# Tuning a helical minibinder against a Chloroflexaceae calcium-binding protein

The binding site on this calcium-binding protein from a Chloroflexaceae bacterium poses a mixed chemical problem. Its short strands and glycine-rich loops place aromatic and aliphatic side chains beside acidic ones, so a binder meets greasy surface, negative charge and polar backbone within a small area.

The target sequence, which may be one domain of the protein: MSEGGSRLYGGAGDDSFFLGTGDRIVGGAGDDLIFAGVGGDNVITGGSGADEFWIANAETPLQPNTITDFTVGEDVIGIGIVGTSFGDLALSEADGTTAIALGGNTLALLLGVPVSSLSATNFVFA

The starting design, a minibinder of 91 residues: MPSSAARRRPRAFASANSSSFQNFLKQFRKILKKKQKKAGGKSARIRKLAQKIEKLIEELENGDLSPKDVKELMRELMKAMVEFQEEVRKA

Computed backbone of the complex, before any changes:
Amino acid sequence: MSEGGSRLYGGAGDDSFFLGTGDRIVGGAGDDLIFAGVGGDNVITGGSGADEFWIANAETPLQPNTITDFTVGEDVIGIGIVGTSFGDLALSEADGTTAIALGGNTLALLLGVPVSSLSATNFVFA
Amino acid sequence: MPSSAARRRPRAFASANSSSFQNFLKQFRKILKKKQKKAGGKSARIRKLAQKIEKLIEELENGDLSPKDVKELMRELMKAMVEFQEEVRKA
């Protein structure tokens, strides 16, 4: 039985978070930078500010990450997988939630974000 | 690289030695080792990028870094990892 996630709270200020598997975080106020680890299954609330959610880092996560409060036009999704651009992503929607996938692997779920609200401008690629 | 060691750090910022942070950096070291071995030193560009990545990881692990410095170094690391993997794919 491996230990699972931690609960992390950022508070005010621009913070950086490094997530493993099954972590629960609240970034709080400020422009936060969040890196999700290969295990995935993290539940991420960015809070206020222009947050960056790096949901795939060198390798796609084993389980999707969940972002609870992505703000279109303010927050961005970071993807650091070799040879990847926006056109490689598969975006789909179910029950008001966008799923972001790459190569058949779901990277993240954006709760409450309609797929029609997203474009290349919401993403940064390493 | 300028030092800002006197600054107070946010509570949520994990130290360079936190288990999640170390596991995150270990992922990059594992990929680096695997790809370097496969490339066999065929390109000076690949060797230079690998050295840059190793230095960035060491600085993140051992530096007394401000939150801003951590953000900048992580962005550099991500860019260097993608460039490295692309050069290996070309080789």

The binder faced the target with its first and third helices. Each trial added mutations to the current lead, meaning the best design up to that point. All structures and effects described here came from computation, with none measured in the laboratory.

## Trial 1: A12D and F21V

Together, A12D and F21V were predicted to leave binding about the same. In helix 1, Ala12 had rested against target Gly10 and Phe17, whereas Asp12 found no steady partner. Val21 still reached target Phe18, suggesting that this contact did not require a ring on the binder. The binder shifted and shed some contacts elsewhere, and the starting design remained the lead.

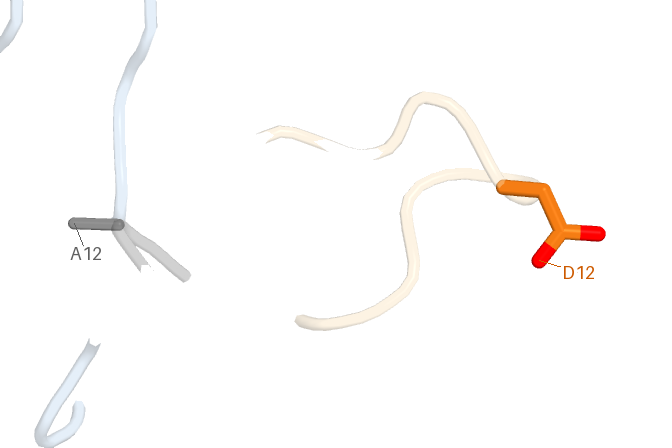
A12D, with the old binder laid onto the new pose, the old side chain gray and the new one orange; target residues, blue in close-ups, are too distant to appear here. Here and below, any dashes link polar atoms that lie close in one sampled model; the text follows the consensus of the predictions, so the two can differ.

## Trial 2: K35E and K71R

The pair K35E and K71R was predicted to improve binding and became part of the current lead. Position 35 in helix 1 had no lasting target contact before or after. In helix 3, Arg71 lay against target Leu33 as the lysine had, but lacked its hydrogen bond to the backbone of target Asp31.

The gains appeared elsewhere: binder Ser20 bonded to the backbone of target Phe18, binder Lys34 formed a salt bridge with target Glu59, and binder Met81 met target Ala58. The benefit may therefore have been indirect, and neither mutation could be credited alone.

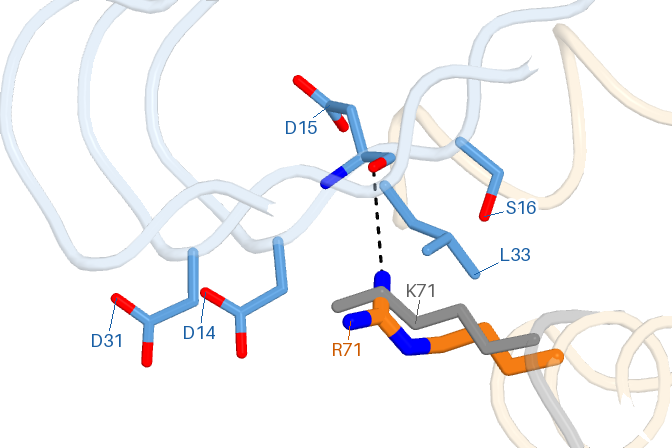
K71R beside target Asp14, Asp15, Ser16, Asp31 and Leu33.

## Trial 3: M78I

M78I made little difference to predicted binding and was not kept. From helix 3, Met78 had stretched across target Phe35, Asn57, Gly80 and Ala126. The shorter, branched isoleucine touched target Phe35 and Trp54, while binder Met81 lost target Ala58. One hydrophobic arrangement apparently served about as well as the other.

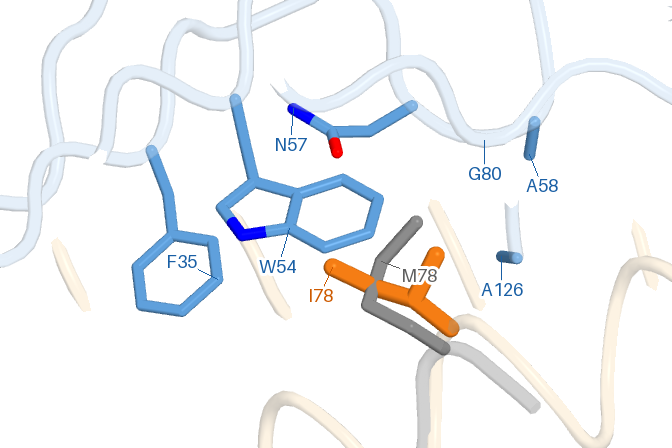
M78I among target Phe35, Trp54, Asn57, Gly80 and Ala126.

## Trial 4: F24L and F28Q

Combining F24L with F28Q was predicted to impair binding severely, so the lead was unchanged. In helix 1, Phe24 had covered target Phe18, Phe35, Gly37 and Asn57, and binder Phe28 had also leaned on that asparagine. The variant could not be placed reliably on the target. Removing both broad rings probably cost important packing, although their separate contributions remained unknown.

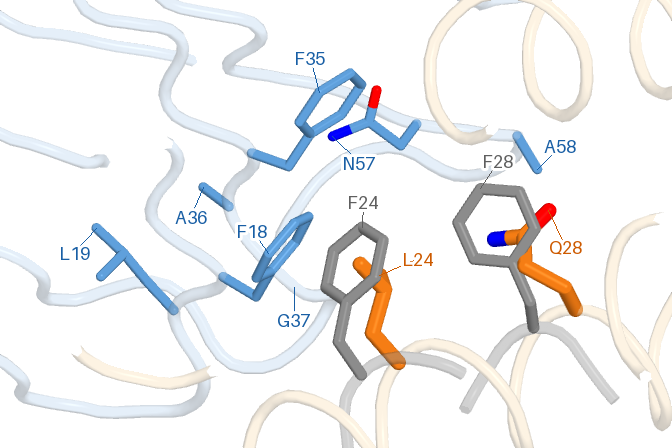
F24L and F28Q with target Phe18, Phe35, Gly37 and Asn57.

## Trial 5: R11P and M78I

With R11P and M78I, predicted binding stayed roughly level, and neither was adopted. Ile78 again touched target Phe35 and Trp54. Proline removed the hydrogen bond from binder Arg11 to the backbone of target Tyr9. The binder also shifted, losing the contacts made by its Ser20 and Met81. Since M78I alone had been neutral, the Arg11 bond appeared dispensable.

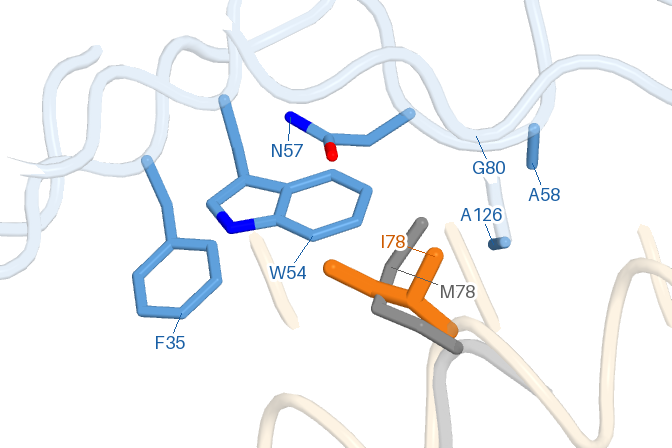
M78I near target Phe35, Trp54, Asn57 and Ala58.

## Trial 6: A12V and I31K

A12V with I31K was predicted to impair binding greatly and was discarded. In the lead's first helix, Ala12 sat against target Asp15, and Ile31 against target Ala58 and Glu59. A lysine might seem a natural partner for that glutamate, but no dependable model of the complex emerged. Lost packing at position 31 was one possible cause, though an effect of the valine could not be excluded.

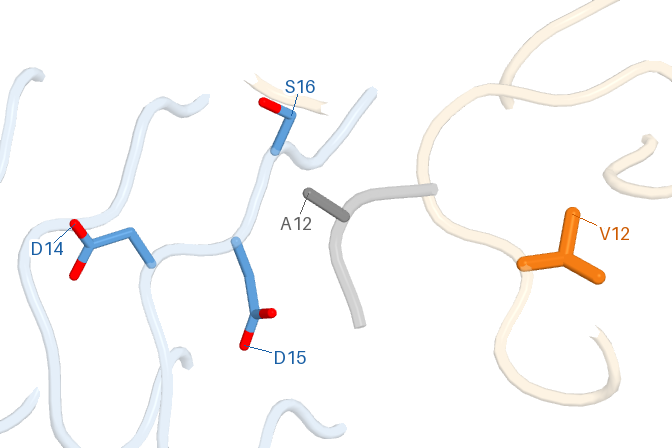
A12V near target Asp14, Asp15 and Ser16, with the variant laid onto the earlier design's pose.

## Trial 7: S20N

On its own, S20N was predicted to improve binding, and it was carried forward. Ser20 in helix 1 had offered only a hydrogen bond to the backbone of target Phe18. Asparagine preserved that bond, nestled against target Phe18 and Leu19, and added a hydrogen bond to target Asp23. Its longer side chain ends in an amide that can both donate and accept, which plausibly suited this mix of backbone and carboxylate.

Elsewhere, binder Gln27 bonded to target Glu59 as the salt bridge from binder Lys34 disappeared.

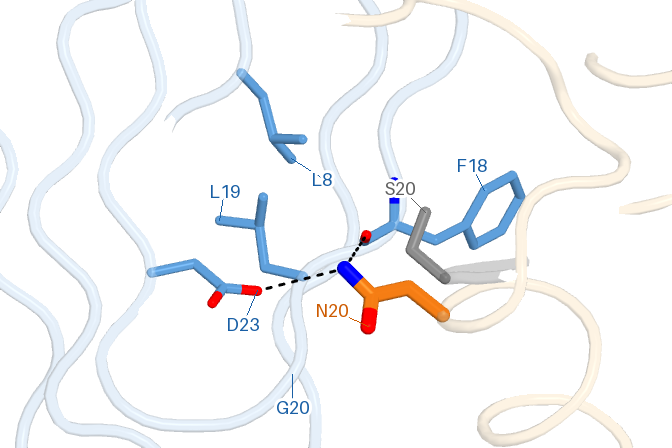
S20N with target Leu8, Phe18, Leu19, Gly20 and Asp23.

## Trial 8: I31K, V82D and R89L

The combination of I31K, V82D and R89L was predicted to impair binding sharply and was dropped. Lys31 did form a salt bridge with target Glu59. In helix 3, however, replacing binder Val82 with aspartate gave up target Gly80 and Ala126 and set a charge against the target's own Val82. Leu89 lost the contact that Arg89 had made with that same target valine.

The binder moved, and its Asn20 came away from target Phe18 and Leu19. A new salt bridge apparently could not offset these disturbances.

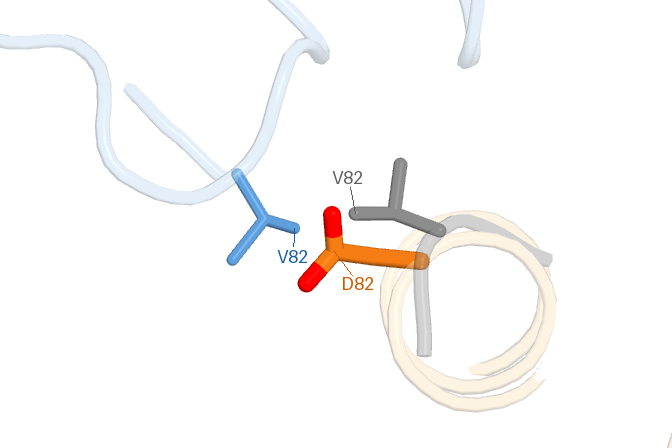
Binder mutation V82D beside target Val82, with the old binder laid onto the new pose.

## Trial 9: P67E

Predicted binding was essentially unchanged by P67E, which was set aside. Pro67 in helix 3 had only grazed target Asp14. Glutamate made hydrogen bonds to the side chain and backbone of target Ser16, but also brought its negative charge close to target Asp15. Repulsion may have cancelled the value of the new bonds.

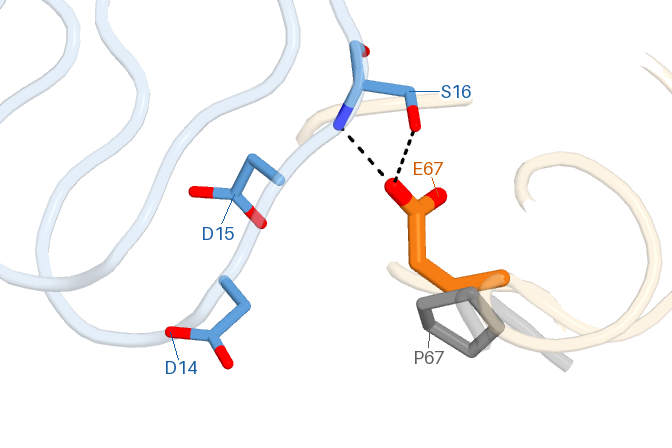
P67E next to target Asp14, Asp15 and Ser16.

## Trial 10: F21Y, M78Y and V82I

Introducing F21Y, M78Y and V82I was predicted to impair binding heavily, and the lead stood. The binder adopted a different placement. Its residue 21 moved from target Phe18 to target Val82 and Ala126, while its residue 82 left target Gly80 and Ala126 for Phe18.

Tyr78 took over the patch around target Phe18 and Phe35 and formed hydrogen bonds to nearby backbone. Rich contacts at one residue thus did not ensure a better interface overall.

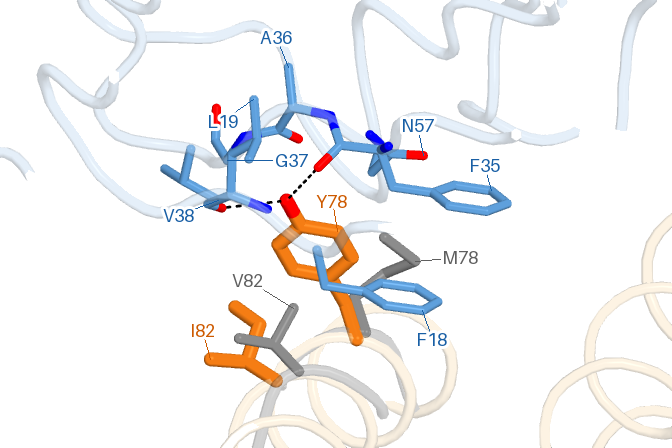
M78Y and V82I with target Phe18, Phe35, Ala36, Gly37 and Asn57, the old binder laid onto the new pose.

## Trial 11: A12F and Q85F

A12F plus Q85F was predicted to impair binding drastically, and neither was retained. Ala12 had no stable contact in the current lead, while Gln85 in helix 3 bonded to the backbone of target Ala58 and touched target Val82. Phenylalanine cannot make that side-chain bond and adds bulk at both sites. Either change could have mattered, but the variant gave no trustworthy placement to inspect.

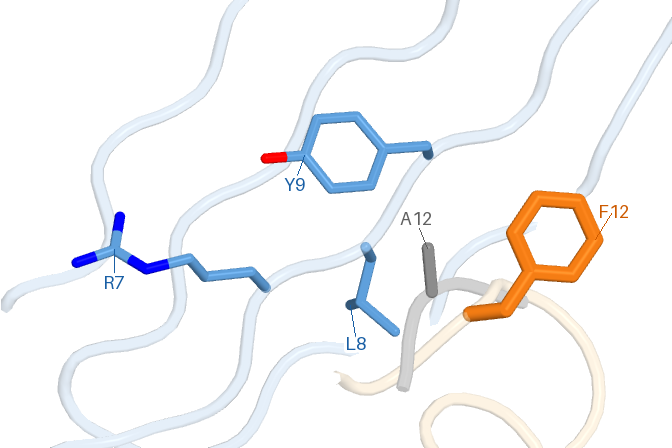
A12F near target Arg7, Leu8 and Tyr9.

## Trial 12: G63K

G63K had no appreciable effect on predicted binding and was left out. Neither glycine nor lysine at this binder loop position engaged the target consistently. Contacts appeared elsewhere, including binder Phe13 against target Tyr9 and Phe17, but they brought no clear advantage.

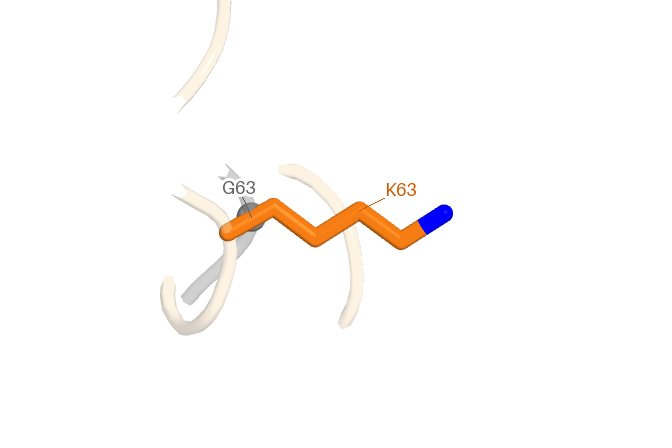
G63K, with no target residue near enough to be drawn.

## Trial 13: F21L, Q27E and F28M

Made together in helix 1, F21L, Q27E and F28M were predicted to improve binding, and all entered the current lead. Leu21 maintained the contact with target Phe18. Glu27 lost the glutamine's hydrogen bond to target Glu59 and merely brushed target Val38, while Met28 held target Ala58 but let go of Asn57.

Farther along the helix, Phe13 settled onto target Tyr9, Gly10 and Phe17, and binder Asn20 lost target Leu19 and Asp23. Similar Phe13 contacts had brought no benefit in trial 12, so the contacts did not readily explain this gain.

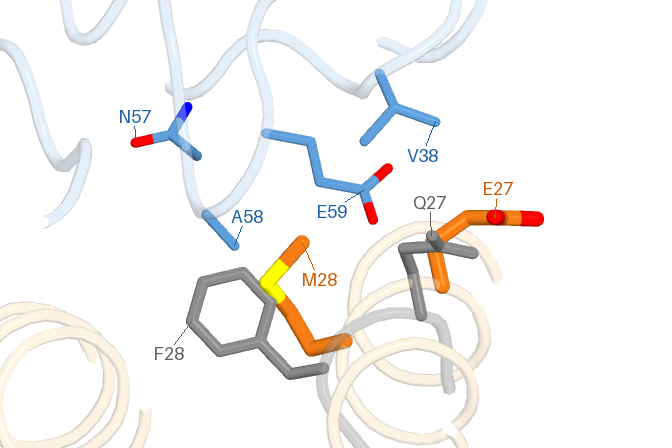
F28M and Q27E with target Val38, Asn57, Ala58 and Glu59.

## Trial 14: M78A

M78A was predicted to leave binding much as it was, and the lead kept its methionine. Met78 had lain against target Phe35 and Asn57, whereas alanine scarcely reached target Phe35 and Ala126. Binder Phe24 also lost touch with target Phe18. Taken with M78I, this suggested that the long side chain contributed less than its contacts implied.

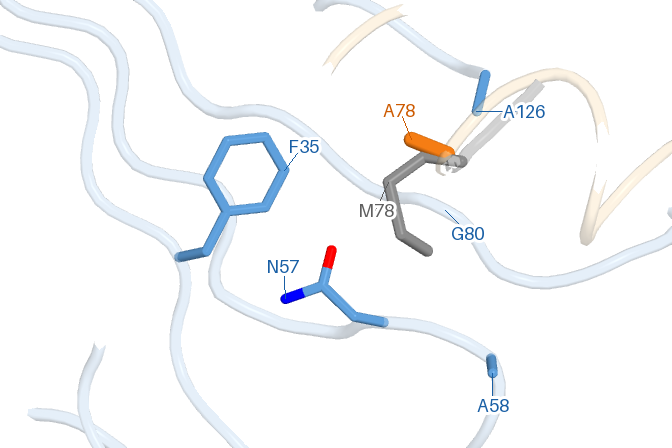
M78A among target Phe35, Asn57, Gly80 and Ala126.

## Trial 15: V70I and R71L

V70I and R71L, neighbours in helix 3, were predicted to impair binding strongly and were rejected. Ile70 still met target Phe18, and Leu71 still met target Leu33. What vanished was the hydrogen bond that Arg71 made in this lead to the backbone of target Asp31. Losing a positive charge and hydrogen-bond donor beside an acidic region was a plausible cause, although crowding by the larger Ile70 was not ruled out.

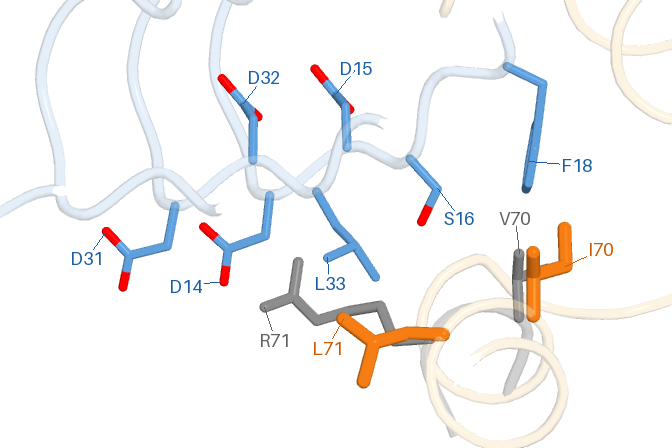
R71L and V70I with target Asp15, Phe18, Asp31, Asp32 and Leu33.

## Trial 16: M74R, M78R and Q85E

The helix 3 mutations M74R, M78R and Q85E were predicted to impair binding by a wide margin and went no further. Met74 had covered target Phe18 and Phe35, Met78 had touched target Phe35 and Asn57, and Gln85 had bonded to the backbone of target Ala58. No reliable bound arrangement was found for the variant. Burying charges against the aromatic patch would probably be costly, because they must give up surrounding water.

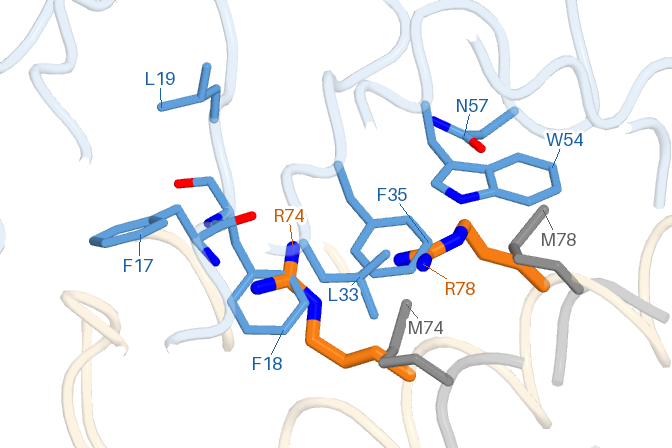
M78R and M74R near target Phe18, Leu33, Phe35 and Trp54, with the variant laid onto the earlier design's pose.

## Trial 17: L21F and Q85N

Little changed in predicted binding with L21F and Q85N, so the lead was retained. The restored Phe21 touched target Phe18, as leucine had. Asn85 exchanged the glutamine's bond to target Ala58 for bonds to the backbone of target Gly83 and Thr84. The binder shifted, and its Phe13 and Asn17 lost contacts, so gains and losses may have balanced.

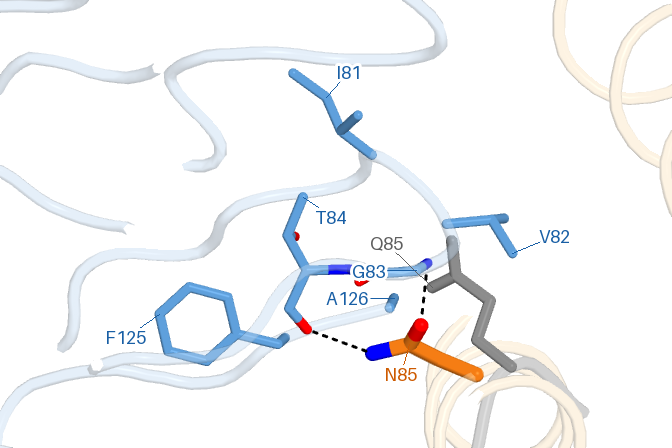
Q85N with target Val82, Gly83, Thr84 and Ala126, the old binder laid onto the new pose.

## The final design and what the target wants

The best design was the lead from trial 13, carrying S20N, F21L, Q27E, F28M, K35E and K71R. It was predicted to bind far better than the starting design, and its interface was modelled with confidence.

Its sequence: MPSSAARRRPRAFASANSSNLQNFLKEMRKILKKEQKKAGGKSARIRKLAQKIEKLIEELENGDLSPKDVRELMRELMKAMVEFQEEVRKA

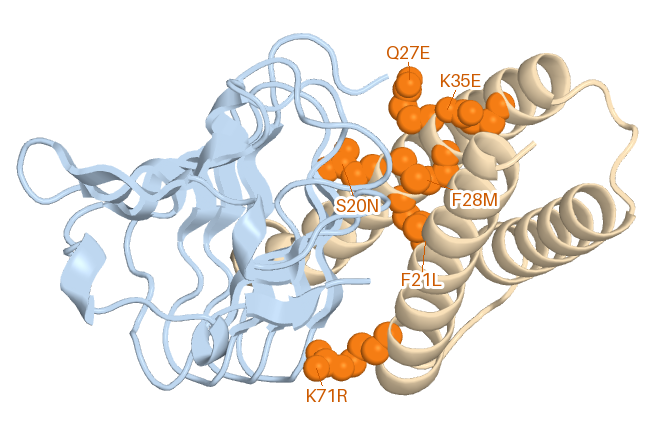
The whole final complex, with the target pale blue, the binder pale orange and side chains that differ from the start as orange spheres.

The predictions favored a hydrophobic centre over target Phe18 and Phe35, supplied by binder Phe24, Leu21, Val70 and Met74. Binder position 21 accepted valine, leucine or phenylalanine, and position 78 accepted methionine, isoleucine or alanine. Nonpolar side chains also appeared suitable at binder positions 28 and 31, beside target Ala58, and at binder position 82, beside target Gly80 and Ala126.

Around that centre, the predictions favored polar side chains able to reach the target's backbone: asparagine at binder position 20, a basic residue such as arginine at 71, and glutamine or asparagine at 85. Only Asn20 had its benefit isolated by a single mutation. In the final model, binder Phe13 added packing around target Tyr9 and Phe17, while binder Lys34 and Arg75 paired with target Glu59 and Glu52, respectively.

The predictions disfavored combinations that removed the rings at binder positions 24 and 28 together, put charges at 31, 74, 78 or 82, introduced aromatic bulk at 78 or 85, or made 71 nonpolar. Each of these warnings came from several mutations made at once, so none establishes the effect of a single substitution.